# Fitting an antibody to a CopG domain protein

The surface this antibody covers combines a helical stretch, where exposed hydrophobic side chains sit beside charged ones, with neighboring glycine-containing loops. It belongs to a ribbon-helix-helix CopG domain-containing protein from Acinetobacter, and the binder is an Fv, a pair of heavy-chain and light-chain variable domains.

Target sequence: MKLHNPNPNEPTNLQMLVAEVKKSASSSYHGGYIQVPFRVEFASYTRLEALVKHTGSSRNKIMNDLLRIGIETLVASLDDETIKTLFEIETSITADLYASGKMKSGDQSDD

Starting antibody: VH: QVQLVQSGAEVKKPGASVKVSCKASGYNFKRYLIHWVRQAPGQGLEWMGYIFPIADTTKYNEKFKGKATMTSDTSASTAYMELSSLRSDDTAVYYCARSPSNSPVLDYWGQGTTVTVSS VL: DIVMTQSPSTLSASVGDRVTITCKASQSIFKFLAWYQQKPGKAPKLLISDASSLQSGVPSRFSGSGSGTEFTLTISSLQPDDFATYFCQQLFPLPVTFGQGTKLEIK

Structure prediction before any mutation:
């Protein structure tokens, strides 16, 4: 069940995930994906699995929601010189991914 | 609340120059891209390029290199686009629009500036 | 440069209709596509990013789908406010390109 959008107030990514965990909203992401192996620390894994079981959402979705929130929070706390450096690096990585053909559509991760 | 307010309409003769401004408010101006998009009368949208104010970095569509110059003034939260050597086919509405630095999704747009070039 | 081709160029429909607008890319753009709505004399308004992610404040009757080279924008039950011109935009690679537009008119 999707939350009705109140007029001018956009919820943050954290607020949306909290609402989903409380069963008062749902969301989905359908953009492109890059497959990246990741070894989850034990304590984080048990919390992740509890969230997966409680929400009924896929592990991949919950992990991406948390990653998005984490990156957003980190970037908001960075200084301007670091943001400039990250932009240059991100631009180069995007160009390389497109040139290499390693980018995948969401249909590779739709389970 | 995010807002982009552009300078008013301009009427110019061929060969002249014009500088359009785009004043931003309601967000951290220097951390977002400002794109310029034109729309000729009765035509679709055409991307001209962007500026990233924090890095003072520009990327131009090759079609507009030498025609357009994009700058910004971070202390005034304002982006500028100058068009040189105007011709009648430069007549269009010129929009500024914001995107995150990692994706050219244009989430907020200025109201547009009409530039008319006529003899 | 990637060419974005929309169909149809003009669509006549009635309030309550389900309408579908198609956008085709000249090469795979994966899911890197956005949809915009533009009313006469106004700037475009973002509806959908990344092929299917609905922008905040956009009514849920709008939806997007597709990947690779073919994408659709669907309005499930057309409202009077939806009569406008719709543009798709590829997001990557640069340069950014737009479809030529689809004008949605009242029947």
């Amino acid at each position: 069940m999707k939350l009705h959008n109140p007029n001018p107030n956009e919820p943050t990514n954290l607020q949306m995930l909290v609402a989903e965990v409380k069963k008062s909203a749902s969301s989905s992401y359908h953009g492109g994906y890059i497959q990246v192996p990741f070894r989850v620390e034990f304590a984080s894994y048990t919390r992740l699995e509890a969230l997966v079981k409680h929400t009924g959402s896929s592990r991949n979705k919950i992990m991406n929601d948390l990653l998005r929130i984490g990156i957003e929070t980190l970037v908001a706390s960075l200084d301007d010189e670091t943001i400039k450096t990250l932009f240059e690096i991100e631009t180069s990585i995007t160009a390389d991914l497109y040139a290499s053909g390693k980018m995948k559509s969401g249909d590779q991760s739709d389970d | 609340q995010v807002q982009l307010v552009q300078s008013g309409a301009e009427v110019k003769k061929p060969g002249a120059s014009v500088k359009v401004s785009c004043k931003a408010s309601g967000y951290n101006f220097k951390r977002y891209l400002i794109h310029w998009v034109r729309q000729a009368p009765g035509q679709g949208l055409e991307w001209m390029g962007y500026i990233f104010p924090i890095a003072d970095t520009t990327k131009y569509n090759e079609k507009f290199k030498g025609k357009a110059t994009m700058t910004s003034d971070t202390s005034a939260s304002t982006a500028y686009m100058e068009l040189s050597s105007l011709r009648s086919d430069d007549t269009a509405v010129y929009y500024c629009a914001r995107s995150p630095s990692n994706s050219p999704v244009l989430d907020y747009w200025g109201q547009g500036t009409t530039v008319t070039v006529s003899s | 440069d990637i060419v974005m081709t929309q169909s149809p160029s003009t669509l006549s429909a009635s309030v309550g209709d389900r309408v579908t607008i198609t956008c085709k890319a000249s090469q795979s753009i994966f899911k890197f596509l956005a949809w915009y709505q533009q009313k006469p004399g106004k700037a475009p308004k973002l509806l959908i990013s990344d092929a299917s992610s609905l922008q905040s404040g956009v009514p849920s009757r709008f939806s997007g789908s597709g990947s690779g080279t073919e994408f659709t924008l669907t309005i499930s039950s057309l409202q009077p406010d939806d009569f406008a011109t719709y543009f798709c935009q590829q997001l990557f690679p640069l340069p950014v390109t737009f479809g030529q537009g689809t004008k949605l008119e009242i029947k």

All structures and binding changes here are computed, and none is confirmed by experiment. Numbering runs sequentially along each chain, without an antibody scheme. Each variant is built on the best design so far, called the baseline.

## The helical face and its flanking loops

Heavy-chain Phe52 rests against target Ile83 and Phe87, while light-chain Phe30 covers target Tyr98 and Met103 through Ser105. How does a variant with heavy-chain Phe52Ile and light-chain Phe30Leu rank against the baseline? Far below it, by prediction. No reliable pose emerges, but the smaller side chains may cover too little surface.

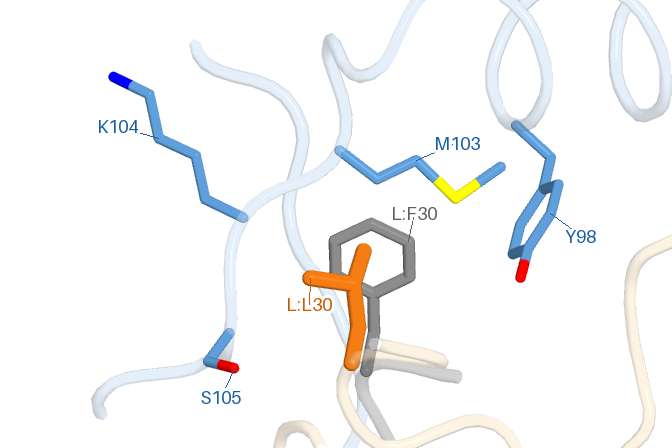
Light-chain Phe30Leu beside target Tyr98 and Met103 through Ser105, with the old side chain gray, the new one orange and the target blue. In every panel, a dashed line is a polar contact in that particular model; some don't hold up in repeat predictions, and the text doesn't count them.

Heavy-chain Lys30 forms a salt bridge with target Asp80, heavy-chain Ile54 touches target Asp80 and Ile83, and light-chain Phe92 meets target Thr94 and Tyr98. Is combining heavy-chain Lys30Arg and Ile54Leu with light-chain Phe92Met an improvement? No, it's a predicted step backward. With the structure uncertain, no single mutation can be blamed.

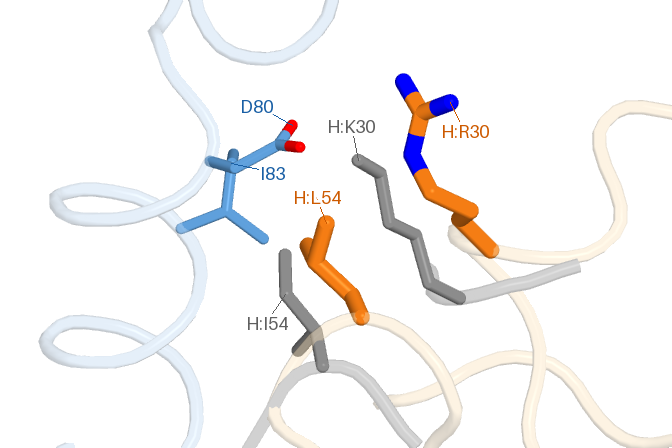
Heavy-chain Ile54Leu and Lys30Arg near target Asp80 and Ile83.

Heavy-chain Arg31 pairs with target Asp80, touches Ile83 and hydrogen-bonds to the target backbone at Val75 and Leu78. Heavy-chain Thr57 grazes target Phe87. What's the effect of heavy-chain Arg31Asn and Thr57Val? Negative, the prediction says. The pose is unresolved, though a short, neutral asparagine probably cannot maintain arginine's network.

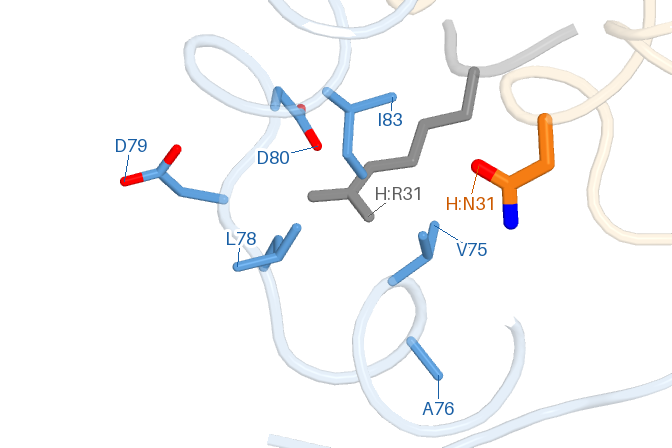
Heavy-chain Arg31Asn with target Val75, Leu78, Asp80 and Ile83.

Light-chain Ile29 skims target Tyr98, and light-chain Phe32 contacts target Met103. What happens with light-chain Ile29Tyr and Phe32Leu, plus heavy-chain Ile54Lys beside target Asp80 and Ile83? Predicted binding gets much weaker. No dependable structure shows why, but charge beside hydrophobic target Ile83 could contribute.

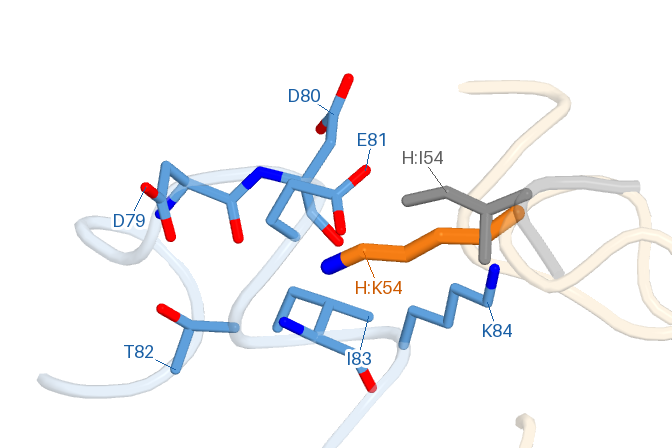
Heavy-chain Ile54Lys, laid onto the earlier pose, beside target Asp79 through Lys84.

## Around the target's glycine loop

Heavy-chain Ser101 touches target Phe87. Light-chain Lys31 lies against target His30, Gly31 and Gly106, hydrogen-bonding to the histidine's backbone. Do heavy-chain Ser101Thr and light-chain Lys31Gly do anything to binding? Yes, they greatly strengthen it in the prediction, and both enter the baseline.

The threonine keeps the contact with target Phe87, and the new glycine forms a backbone-to-backbone hydrogen bond with target Gly31. Light-chain Phe32 now reaches target Gly31 and Gly32, while light-chain Ser52 bonds to target His30. Removing a side chain plausibly lets the loops nestle together, although the threonine may share the credit.

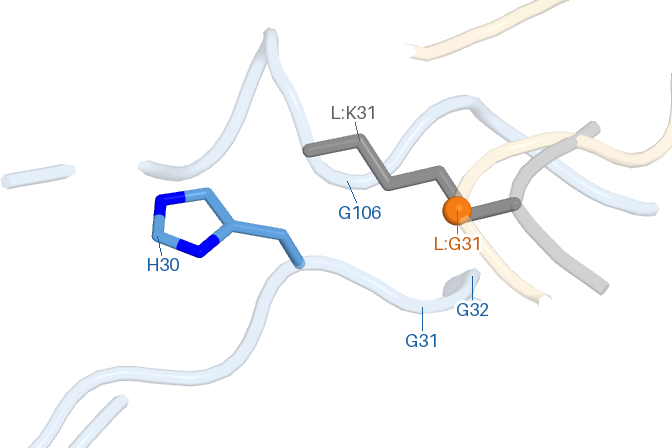
Light-chain Lys31Gly with target His30, Gly31, Gly32 and Gly106.

Light-chain Gly31Asn and Phe32Leu alter the residues facing those target glycines, and heavy-chain Tyr32Lys replaces one that brushes target Pro6. Do they strengthen, weaken or preserve binding? They weaken it, by the computed estimate. The asparagine touches target Gly31 without the backbone bond, and neither leucine nor lysine holds a contact, suggesting a looser fit.

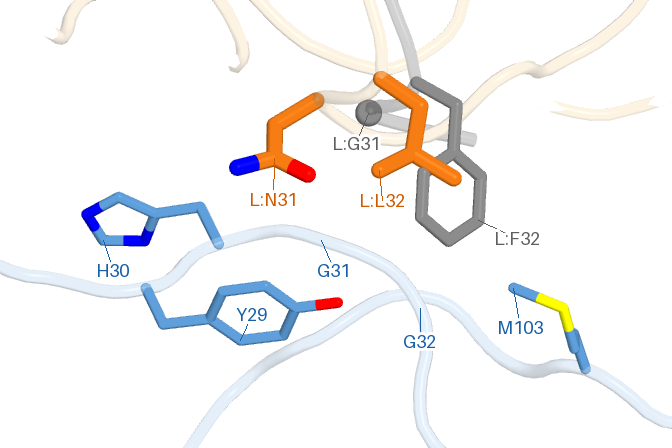
Light-chain Gly31Asn and Phe32Leu near target Gly31, Gly32 and Met103.

Heavy-chain Arg98 hydrogen-bonds to target Asn7, and light-chain Phe30 lies across target Tyr98, Met103 and Lys104. Where does heavy-chain Arg98Thr with light-chain Phe30Tyr rank? About level with the baseline in predicted binding, so neither is kept. Tyrosine preserves the ring's contacts, while threonine loses the hydrogen bond, which seems dispensable here.

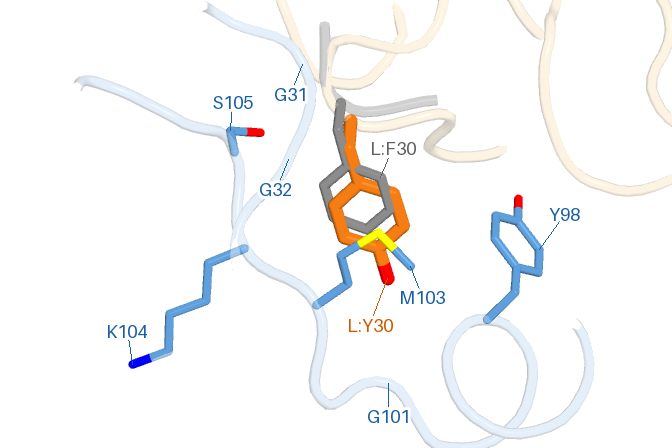
Light-chain Phe30Tyr against target Tyr98, Met103 and Lys104.

## The patches around target Phe87 and Tyr98

Heavy-chain Leu33 and Phe52 both press on target Phe87, while light-chain Gly31 bonds to the glycine loop. Do heavy-chain Leu33Tyr and Phe52Arg with light-chain Gly31Arg improve on the baseline? No, they're a large predicted setback. The complex cannot be placed with confidence, but added bulk and charge probably suit neither patch.

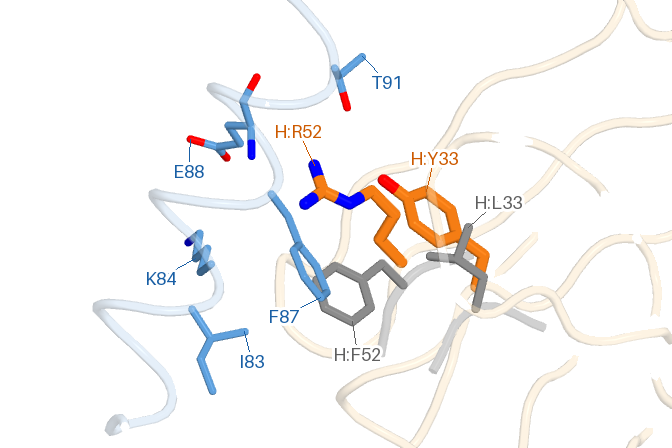
Heavy-chain Phe52Arg and Leu33Tyr around target Ile83, Phe87 and Thr91.

Heavy-chain Ile54 sits on target Asp80 and Ile83, and light-chain Pro93 on target Tyr98. What effect do heavy-chain Ile54Asn and light-chain Pro93Val have? Negative, as computed. Valine keeps its partner, while asparagine bonds to the backbone of target Asp80 but leaves Ile83, as does heavy-chain Phe52. The polar bond may not repay the lost hydrophobic contact.

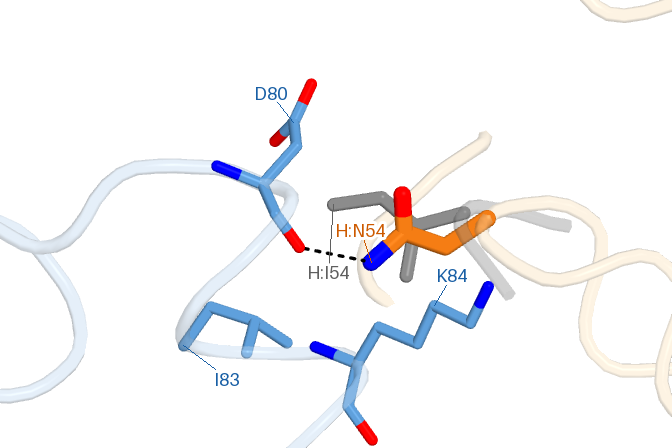
Heavy-chain Ile54Asn beside target Asp80, Ile83 and Lys84.

Heavy-chain Ala55 touches target Lys84, light-chain Phe30 spans target Tyr98, Met103 and Lys104, and light-chain Asp50 meets target Tyr29. What happens with heavy-chain Ala55Tyr plus light-chain Phe30Asp and Asp50Tyr? Modelled binding falls sharply. The tyrosines reach target Glu81 and Gly31 respectively, but the new aspartate retains only target Lys104, and the glycine loop's backbone bond disappears. Those losses likely outweigh the gains.

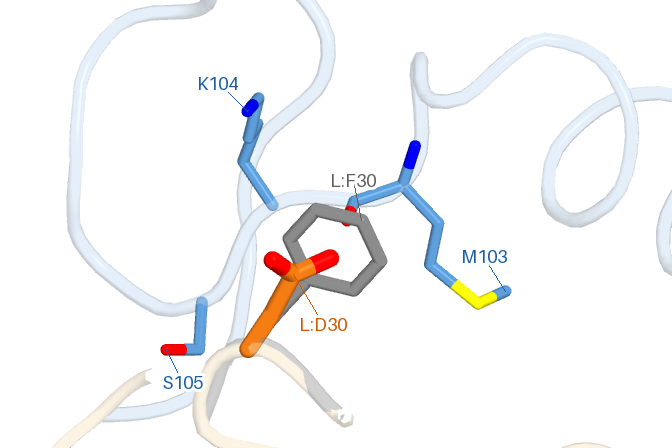
Light-chain Phe30Asp near target Met103, Lys104 and Ser105, with the old binder laid onto the new pose.

## Loop edges and aromatic contacts

Light-chain Ser56 touches target Glu10 and bonds to the backbone of target Asn9, while light-chain Gly31 pairs with target Gly31. Do light-chain Gly31Thr and Ser56Arg change binding at all? Yes, they're predicted to weaken it. Arginine spreads over target Glu10, Pro11 and Met16, and threonine bonds to target Gly32. However, light-chain Phe32 loses both target glycines, so the threonine may be wedging the loops apart.

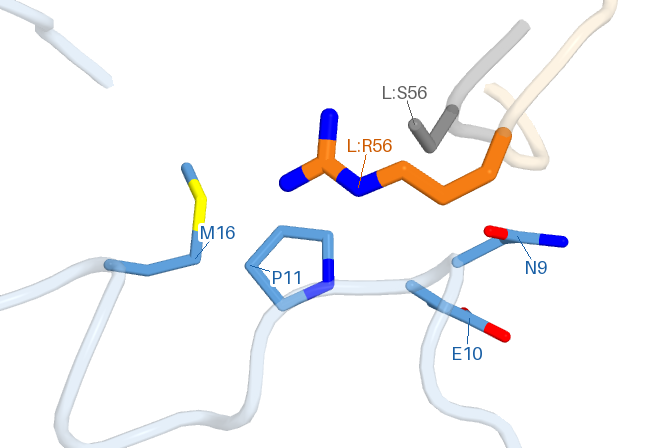
Light-chain Ser56Arg with target Asn9, Glu10, Pro11 and Met16.

Heavy-chain Phe52Tyr adds a hydroxyl beside target Ile83 and Phe87, and light-chain Pro93Phe enlarges a neighbor of target Tyr98. Is binding strengthened, weakened or preserved? Greatly weakened, by this prediction. The new rings still meet target Phe87 and Tyr98, but heavy-chain Tyr50 and Thr57 lose target Phe87, and the glycine loop's backbone bond breaks. The extra bulk may shift the whole antibody.

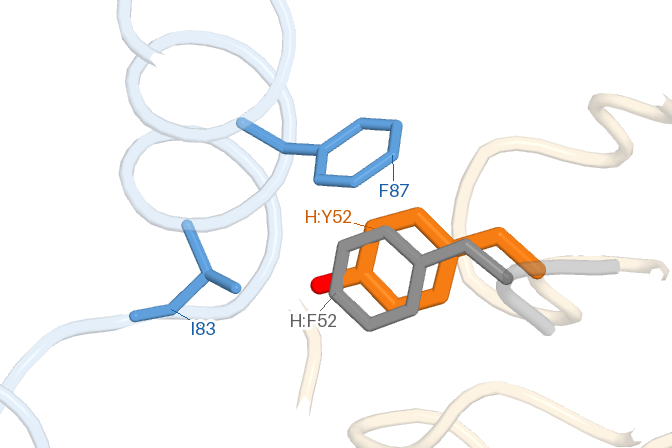
Heavy-chain Phe52Tyr beside target Ile83 and Phe87.

Light-chain Ser28 and Gly31 use their backbones to bond with target Tyr98 and Gly31, respectively. How does light-chain Ser28Ala with Gly31Tyr rank? Below the baseline, as modelled. The tyrosine bonds to target Tyr29 and touches both target glycines, yet the two original bonds vanish. Side-chain contacts seem a poor substitute here.

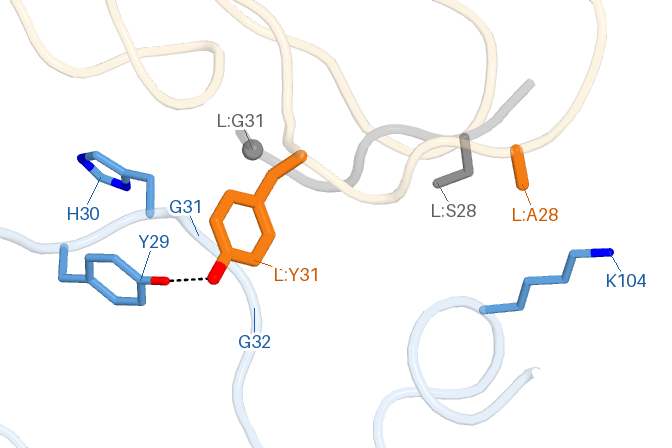
Light-chain Gly31Tyr and Ser28Ala with target Tyr29 through Gly32 and Lys104.

Light-chain Phe30 covers the target's Tyr98 patch, and light-chain Phe32 touches target Gly31, Gly32 and Met103. Is light-chain Phe30Tyr with Phe32His an improvement? No, it's predicted to be on par, and the baseline stands. Tyrosine bonds to the target backbone at Met103 and histidine at Gly32, while light-chain Gly31 switches its bond to target His30. The new bonds may merely offset the cost of removing polar groups from water.

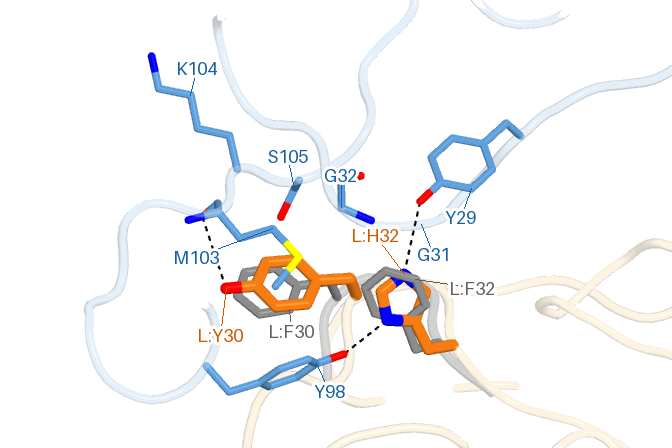
Light-chain Phe30Tyr and Phe32His among target Gly31, Gly32, Tyr98 and Met103.

## The rim around target Asp80

Heavy-chain Lys30 pairs with target Asp80, while light-chain Ser28 and Pro93 both engage target Tyr98. What's the effect of heavy-chain Lys30Tyr with light-chain Ser28Phe and Pro93Leu? Strongly negative, by prediction. Without a trustworthy pose, a lost salt bridge and crowding near target Tyr98 remain guesses.

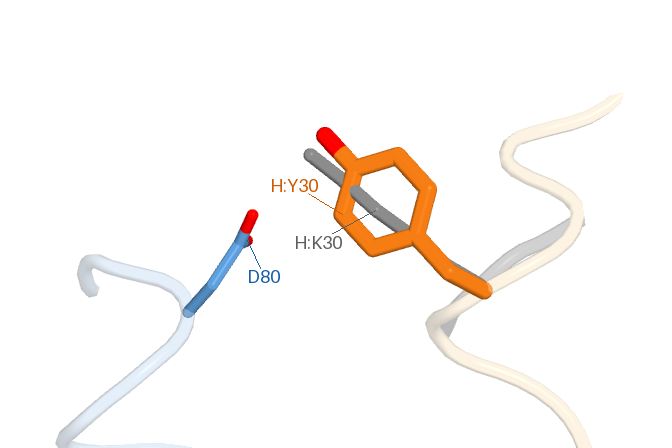
Heavy-chain Lys30Tyr beside target Asp80.

Heavy-chain Ile54 contacts target Asp80 and Ile83, heavy-chain Ala55 touches target Lys84, and light-chain Leu91 has no lasting target partner. What happens with heavy-chain Ile54Leu and Ala55Ser plus light-chain Leu91Ala? Predicted binding improves, and all three are kept.

The new leucine adds target Lys84 to its position's contacts, serine also touches that lysine, and alanine stays off the target. Heavy-chain Phe52 loses target Ile83. Leucine may fit the rim better, but it also appears in an earlier losing variant, so the accompanying mutations evidently matter.

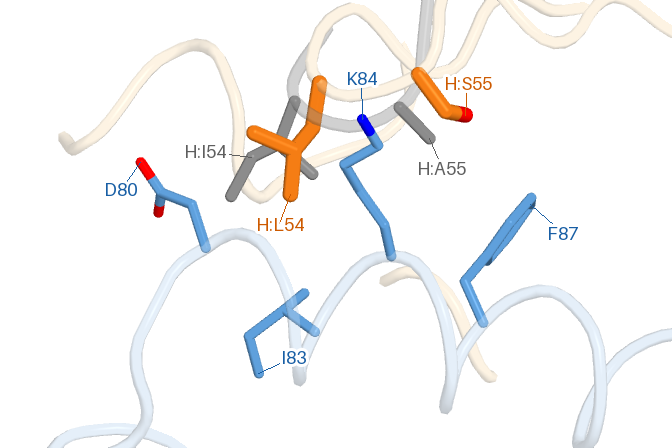
Heavy-chain Ile54Leu and Ala55Ser with target Asp80, Ile83, Lys84 and Phe87.

## The whole interface

The best design carries heavy-chain Ile54Leu, Ala55Ser and Ser101Thr with light-chain Lys31Gly and Leu91Ala. Its predicted binding is far better than the starting antibody's, with moderate confidence in the modelled interface.

Final antibody: VH: QVQLVQSGAEVKKPGASVKVSCKASGYNFKRYLIHWVRQAPGQGLEWMGYIFPLSDTTKYNEKFKGKATMTSDTSASTAYMELSSLRSDDTAVYYCARSPTNSPVLDYWGQGTTVTVSS VL: DIVMTQSPSTLSASVGDRVTITCKASQSIFGFLAWYQQKPGKAPKLLISDASSLQSGVPSRFSGSGSGTEFTLTISSLQPDDFATYFCQQAFPLPVTFGQGTKLEIK

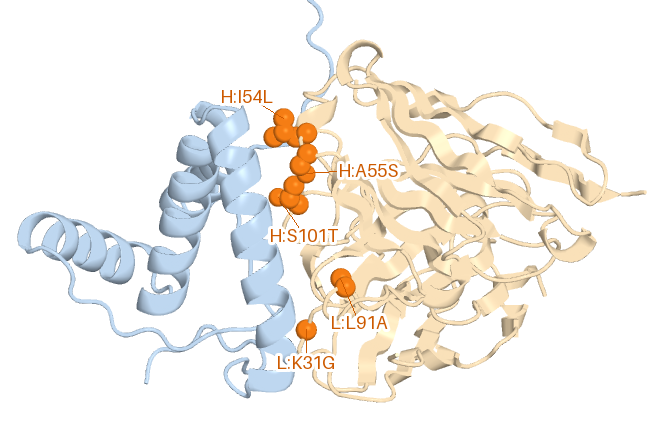
The final complex, with the target pale blue, the binder pale orange and side chains that differ from the start as orange spheres.

On the helical face, the predictions favor positive heavy-chain Lys30 and Arg31 beside target Asp80, and largely hydrophobic packing around target Phe87 from heavy-chain Leu33, Tyr50, Phe52, Thr57 and Thr101. Heavy-chain position 54 fares best with an aliphatic side chain and position 55 with a small one.

Across the rest of the site, they favor light-chain Phe92 and Pro93 against target Tyr98, aromatic rings at light-chain positions 30 and 32, and glycine between them for a close backbone fit. They argue against giving that glycine a side chain, replacing heavy-chain Phe52 or light-chain Pro93, or removing the charges beside target Asp80. Because every variant combines mutations, these preferences are inferred from patterns across designs.